# Mutating a nanobody against the RGS domain of RGS14

The target is the RGS domain of mouse Regulator of G-protein signaling 14.

Target sequence: SFERLLQDPRGLAYFTEFLKKEFSAENVTFWKACERFQQIPASDTKQLAQEAHNIYHEFLSSQALSPVNIDRQAWLSEEVLAQPRPDMFRAQQLQIFNLMKFDSYARFVKSPLYQECL

Starting nanobody, numbered sequentially along the chain: EVQLVESGGGLVQPGGSLRLSCAASGFTFRFYLMSWVRQAPGKGLEWVATINRDGDSTDYVDSVKGRFTISRDNAKKSLYLQMNSLRAEDTAVYYCAKSTGRRGYRAFDYRGQGTLVTVSS

Predicted structure:
Amino acid sequence: SFERLLQDPRGLAYFTEFLKKEFSAENVTFWKACERFQQIPASDTKQLAQEAHNIYHEFLSSQALSPVNIDRQAWLSEEVLAQPRPDMFRAQQLQIFNLMKFDSYARFVKSPLYQECL
Amino acid sequence: EVQLVESGGGLVQPGGSLRLSCAASGFTFRFYLMSWVRQAPGKGLEWVATINRDGDSTDYVDSVKGRFTISRDNAKKSLYLQMNSLRAEDTAVYYCAKSTGRRGYRAFDYRGQGTLVTVSS
């Protein structure tokens, strides 16, 4: 399943290579960054602030360097960075997870890279 | 592979109207925000409009608000731009793009040849 693929380091590496060939690797990079971010303890306010800033400006701002495809209703204003929480990106992460699961993964499982991964 | 084919451009007088179309293939169209971008002669790319997945939320650059309407048909995998009250400054090659965010696009997200709109008296 896609969920198991993301948990398996080998499967994730193959899927990442597939996304690079489709020029969509920002999706899995964003997803992984959000996974690591939610593991930061809420008490570690310095690390939360730094990593929230990094994720927002790399993927989510209107001028992001590697923007991901997020519906308007889930857009975040920069003001959320003033009070970061470990779960602040969960809605955005879910949208990108579903995009990958129902678009990219469907093609990946039919690809030569998937056969090599088995 | 991702393919985007724009059509509907042409020569039109100021104040006129055109409707642009974009046929999409090679990706699951309904899962992506879609955008129109344009490039005037000798200028860089300018974002024009974005529409969300379901078509119920849109955003426009200020210079086209009230004149342009972006729409989509997910069953036909098609994106549209209705352009009314056209002005000389709207002259550009128009591209559709598989959007990567709000107003974001990457060079690989607009892969069609575009469709030329010329507004001239």

All structures and binding outcomes here are computed predictions, not laboratory measurements.

## Serine 57 to glycine

Mutating serine 57 to glycine in the binder's CDR2 loop leaves predicted affinity just as poor. Neither version has a reliable placement on the target, so there are no contacts to compare. The starting nanobody remains the working design.

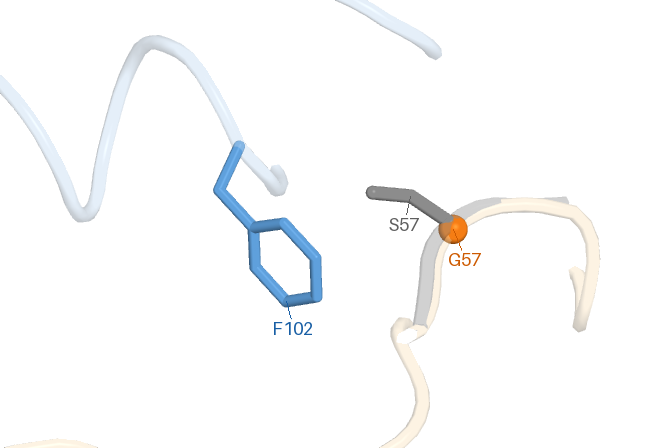
Serine 57 to glycine, with the old binder overlaid on the new pose, the old residue gray, the new orange and target Phe102 blue. Each close-up shows one of several predicted models, with close polar atoms joined by dashes; some don't hold up in repeat predictions, and the text doesn't count them.

## Phenylalanine 31 to leucine, leucine 33 to tyrosine, asparagine 52 to tryptophan

With phenylalanine 31 to leucine and leucine 33 to tyrosine in CDR1, plus asparagine 52 to tryptophan in CDR2, predicted affinity rises. A defined interface appears: Leu31 rests against target Leu99, and Trp52 against target Trp75. Tyr33 lies against target Asn69, hydrogen-bonds to it through its own backbone, and also bonds to the backbone of target Ile70.

Nonpolar packing and directional hydrogen bonds plausibly settle the pose together, though no single mutation can be credited. All three are carried forward.

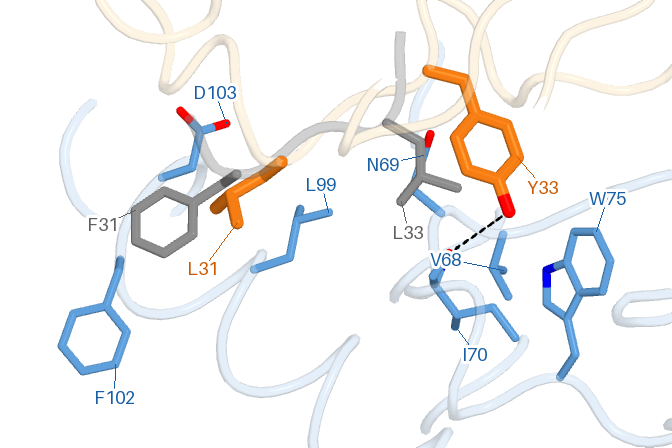
Leucine 33 to tyrosine and phenylalanine 31 to leucine, with target Asn69, Ile70, Trp75 and Leu99.

## Serine 57 to glycine alongside Leu31, Tyr33 and Trp52

When serine 57 to glycine is made in this background, predicted affinity is far higher. Either residue only grazes target Arg72, but other contacts appear: binder Tyr33 hydrogen-bonds to target Trp75, and the backbone of binder Asp56 to target Arg72. Binder Asp54 also comes near the similarly negative target Asp71.

Glycine allows unusual backbone angles and takes little room, which may help CDR2 settle. It joins the working design, showing that a mutation's value can depend on the surrounding sequence.

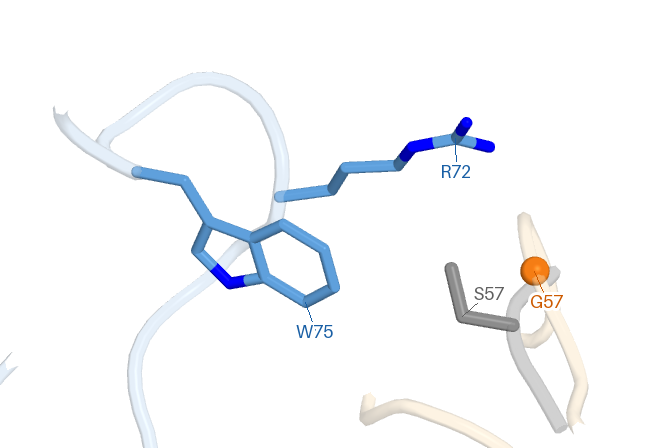
Serine 57 to glycine, with target Arg72 and Trp75.

## Threonine 100 to leucine

The variant carrying threonine 100 to leucine, in CDR3, scores slightly below the working design. Threonine only brushes target Pro67 and Asn69, whereas leucine presses against the proline and uses its backbone to hydrogen-bond to Asn69. Binder Trp52 and Asp56, however, lose their packing against target Arg72, which may offset the gains. Threonine stays.

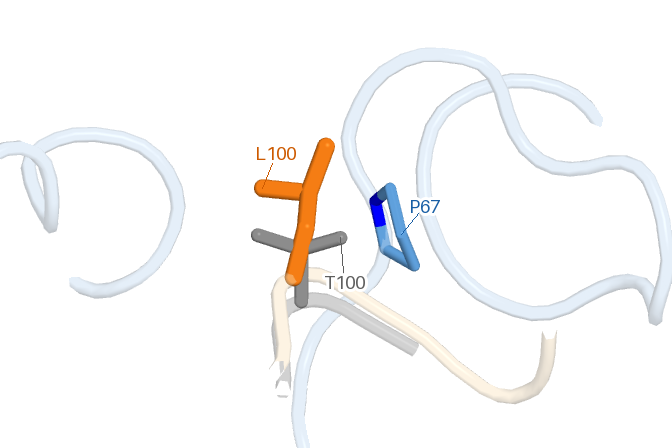
Threonine 100 to leucine, with target Pro67.

## Threonine 100 to asparagine

Threonine 100 to asparagine is predicted to be advantageous. In place of threonine's glancing contacts, Asn100 sits against target Pro67 and hydrogen-bonds to its backbone and to target Glu26, although binder Arg53 loses packing against target Ile70. The amide seems to suit this site because it engages polar groups that a leucine side chain cannot. Asn100 is carried forward.

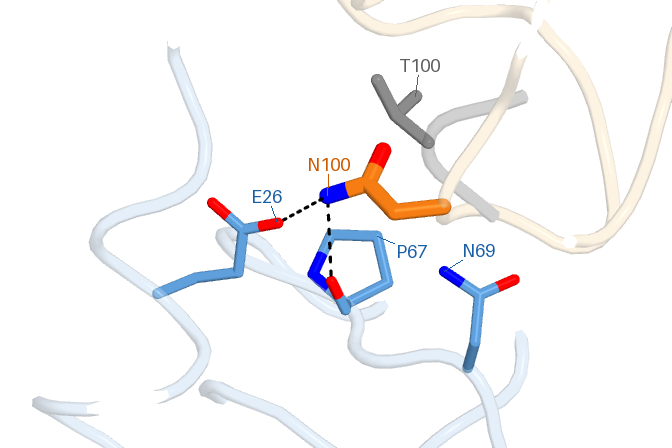
Threonine 100 to asparagine, with target Glu26, Pro67 and Asn69.

## Tryptophan 52 to aspartate, aspartate 54 to arginine, arginine 102 to asparagine

Combining tryptophan 52 to aspartate and aspartate 54 to arginine in CDR2 with arginine 102 to asparagine in CDR3 makes predicted affinity fall sharply. In the working design, Trp52 lies against target Arg72 and Trp75, while Arg102 contacts target Ser62 and Trp75 and hydrogen-bonds to the backbone of target Leu60. The variant cannot be placed reliably, perhaps because both large side chains around Trp75 are gone. It is discarded.

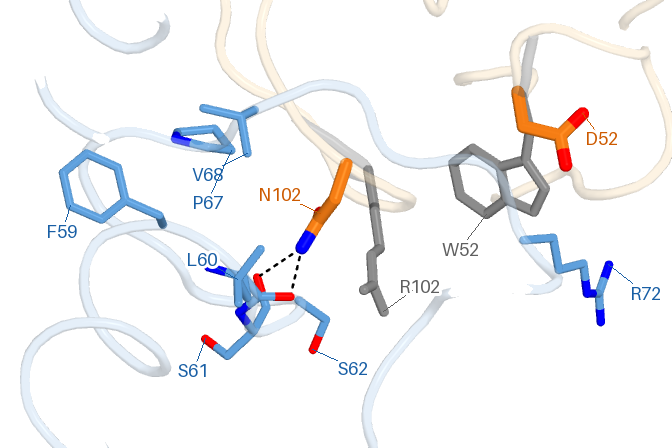
Arginine 102 to asparagine and tryptophan 52 to aspartate, with the old binder overlaid on the new pose and target Leu60, Ser62 and Arg72 shown.

## Arginine 102 to methionine

Predicted affinity is lower with arginine 102 to methionine. Methionine is long but lacks arginine's charged, hydrogen-bonding tip, and it finds no lasting partner on the target. Binder Tyr33 and Trp52 also lose their contacts with target Trp75, suggesting that Arg102 helps organize this patch. Arginine is retained.

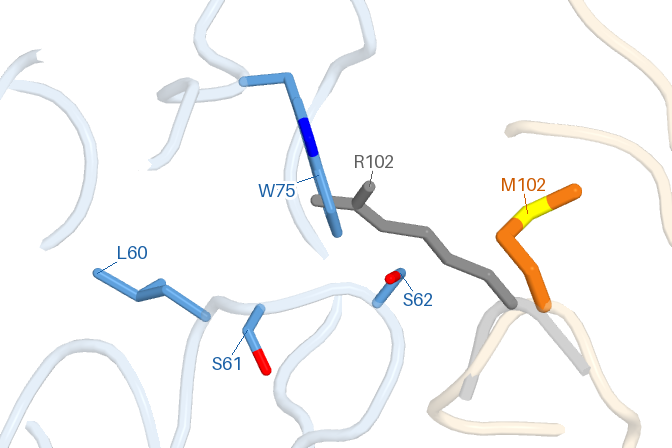
Arginine 102 to methionine, with target Leu60, Ser61, Ser62 and Trp75.

## Leucine 31 to aspartate, asparagine 100 to leucine, arginine 102 to valine

Together, leucine 31 to aspartate, asparagine 100 to leucine and arginine 102 to valine are predicted to be severely damaging. No dependable pose remains. In CDR1, a charge replaces the nonpolar partner of target Leu99, while CDR3 gives up side chains that hydrogen-bond to the target. Any of these could contribute, and none is kept.

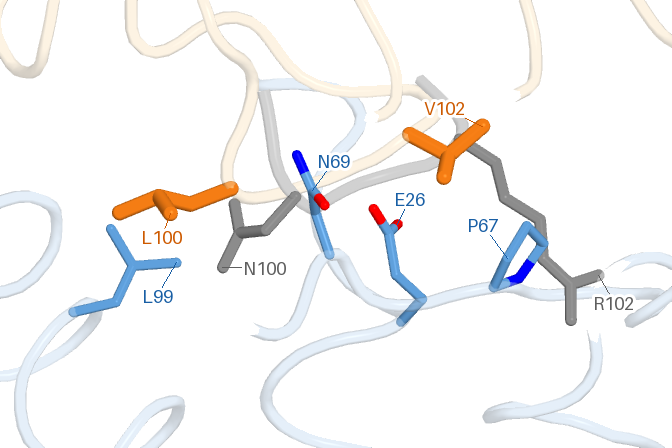
Asparagine 100 to leucine and arginine 102 to valine, with the old binder overlaid on the new pose and target Glu26, Pro67, Asn69 and Leu99 shown.

## Leucine 31 to phenylalanine, tyrosine 33 to isoleucine, asparagine 100 to threonine

A variant with leucine 31 to phenylalanine, tyrosine 33 to isoleucine and asparagine 100 to threonine scores far below the working design. Phe31 touches more of the target than leucine does, adding Asn98 and Phe102 to Leu99. Ile33 still holds target Asn69 but lacks tyrosine's hydrogen bonds to Ile70 and Trp75, and Thr100 meets target Pro67 without asparagine's bonds. Broader packing apparently cannot replace those polar contacts, though the effects are not separated. The variant is dropped.

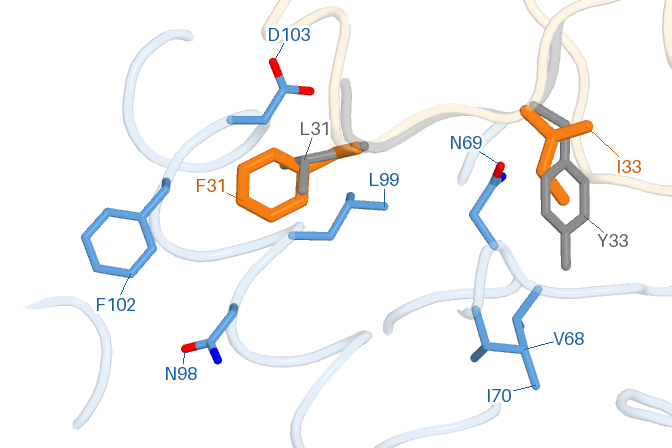
Tyrosine 33 to isoleucine and leucine 31 to phenylalanine, with target Asn69, Ile70, Asn98, Leu99 and Phe102.

## Glycine 57 to phenylalanine

On mutating glycine 57 to phenylalanine, predicted affinity falls steeply. Gly57 has no persistent target contact, while the new ring leans on target Arg72. Yet hydrogen bonds disappear over in CDR1, from binder Gly26, Thr28 and Tyr33 to target Arg107, Phe102 and Trp75, respectively. Added bulk or reduced flexibility may shift how the whole nanobody sits. Glycine stays.

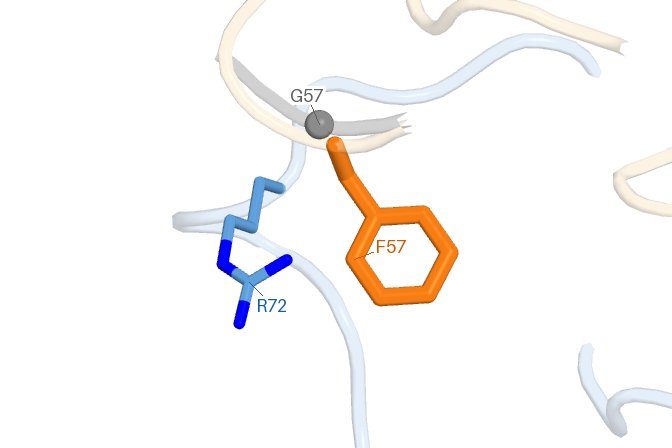
Glycine 57 to phenylalanine, with target Arg72.

## Aspartate 56 to glutamine

Aspartate 56 to glutamine, in CDR2, is predicted to be tolerated, scoring about level with the working design. Aspartate rests against target Arg72, whereas glutamine only skims it and Gln73. Elsewhere, binder Arg106 gains a salt bridge to target Glu26 and a hydrogen bond to the backbone of target Phe23, and binder Asp54 is no longer close to target Asp71. Gains and losses may cancel, and the mutation is not adopted.

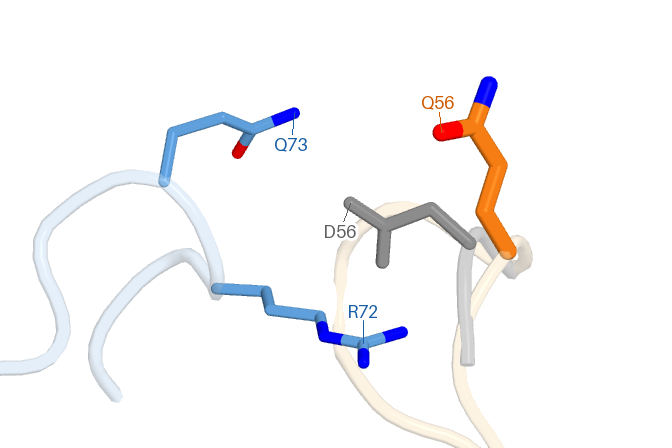
Aspartate 56 to glutamine, with target Arg72 and Gln73.

## Leucine 31 to isoleucine, tyrosine 32 to asparagine, serine 99 to glycine

With leucine 31 to isoleucine and tyrosine 32 to asparagine in CDR1, and serine 99 to glycine in CDR3, predicted affinity is far lower. The binder's placement becomes uncertain. In the working design, Leu31 and Tyr32 both cover target Leu99, Tyr32 hydrogen-bonds to target Asp103, and the Ser99 backbone bonds to target Asn69. Losing the aromatic ring or loosening CDR3 could be responsible, but neither is tested alone. The mutations are set aside.

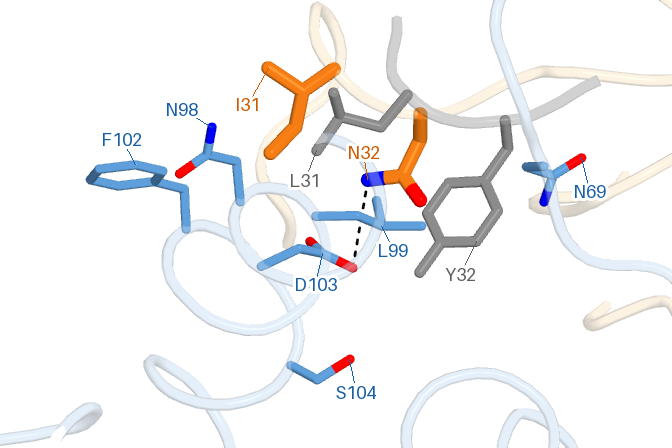
Tyrosine 32 to asparagine and leucine 31 to isoleucine, with target Asn69, Leu99 and Asp103.

## Tryptophan 52 to asparagine

Reverting tryptophan 52 to asparagine is predicted to be highly damaging. This mutation alone leaves the binder without a credible pose. A small amide probably cannot replace the broad indole surface that meets target Arg72 and Trp75. Trp52 remains.

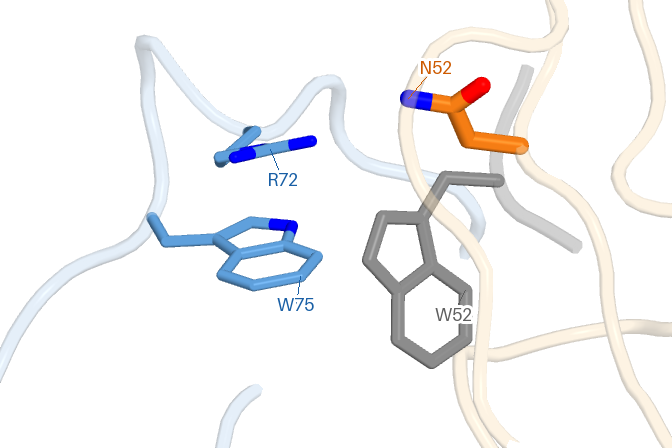
Tryptophan 52 to asparagine, with target Arg72 and Trp75.

## Arginine 53 to leucine

Arginine 53 to leucine, in CDR2, scores below the working design. Arginine forms a salt bridge with target Asp71, hydrogen-bonds to the backbone of target Asn69, and lies against both. Of these contacts, leucine keeps only the packing against Asp71. Offering a nonpolar group to a carboxylate probably explains part of the loss, and arginine is kept.

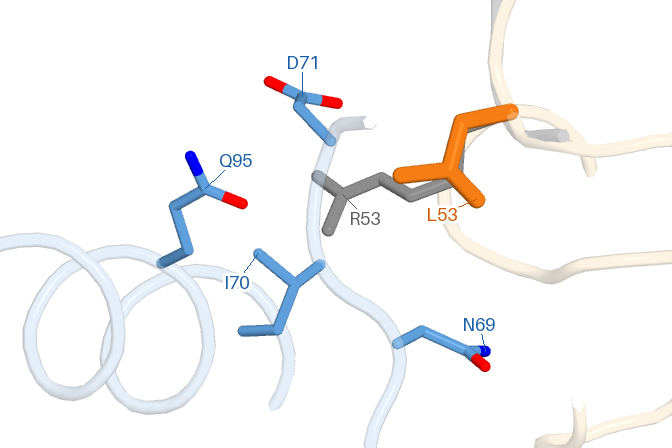
Arginine 53 to leucine, with target Asn69, Ile70, Asp71 and Gln95.

## Aspartate 54 to asparagine, aspartate 56 to alanine, asparagine 100 to alanine

When aspartate 54 to asparagine, aspartate 56 to alanine and asparagine 100 to alanine are combined, predicted affinity falls greatly. No trustworthy pose emerges. Neutralizing Asp54 might ease repulsion from target Asp71, but the alanines remove groups that contact target Arg72, Glu26 and Pro67. Those losses may dominate, although the individual effects are unknown. The working design is unchanged.

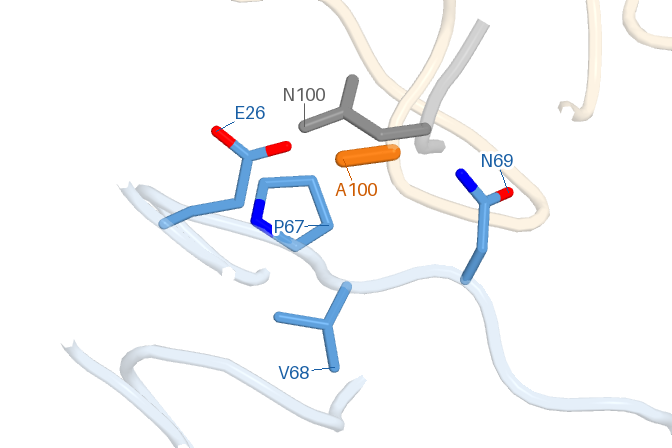
Asparagine 100 to alanine, with target Glu26, Pro67, Val68 and Asn69.

## The final design and what the target favors

The best design carries phenylalanine 31 to leucine, leucine 33 to tyrosine, asparagine 52 to tryptophan, serine 57 to glycine and threonine 100 to asparagine. Its predicted affinity is far higher than the starting nanobody's, and its interface is modelled with confidence.

Final sequence: EVQLVESGGGLVQPGGSLRLSCAASGFTFRLYYMSWVRQAPGKGLEWVATIWRDGDGTDYVDSVKGRFTISRDNAKKSLYLQMNSLRAEDTAVYYCAKSNGRRGYRAFDYRGQGTLVTVSS

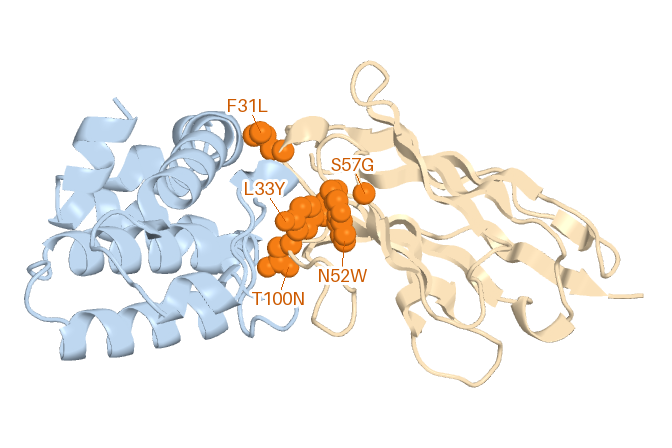
The whole final complex, with the target pale blue, the binder pale orange and side chains that differ from the start as orange spheres.

The predictions favor a binder that grips the target's surface from Pro67 to Trp75 with all three CDRs. Single mutations support a large aromatic at binder position 52 against target Arg72 and Trp75, arginine at 53 opposite target Asp71, a small amide at 100 for target Glu26 and Pro67, and arginine at 102 reaching target Leu60 and Trp75. Once a pose is established, glycine is favored at 57.

In CDR1, the predictions favor tyrosine at 33 for target Asn69, Ile70 and Trp75, with leucine at 31 and tyrosine at 32 against the target helix bearing Leu99 and Asp103, though this evidence comes only from combined mutations. Binder position 56 accepts either aspartate or glutamine.

The predictions disfavor bulk at 57, a small polar residue at 52, and nonpolar replacements at 53, 100 or 102. They also argue against gaining local packing at the expense of hydrogen bonds across the interface.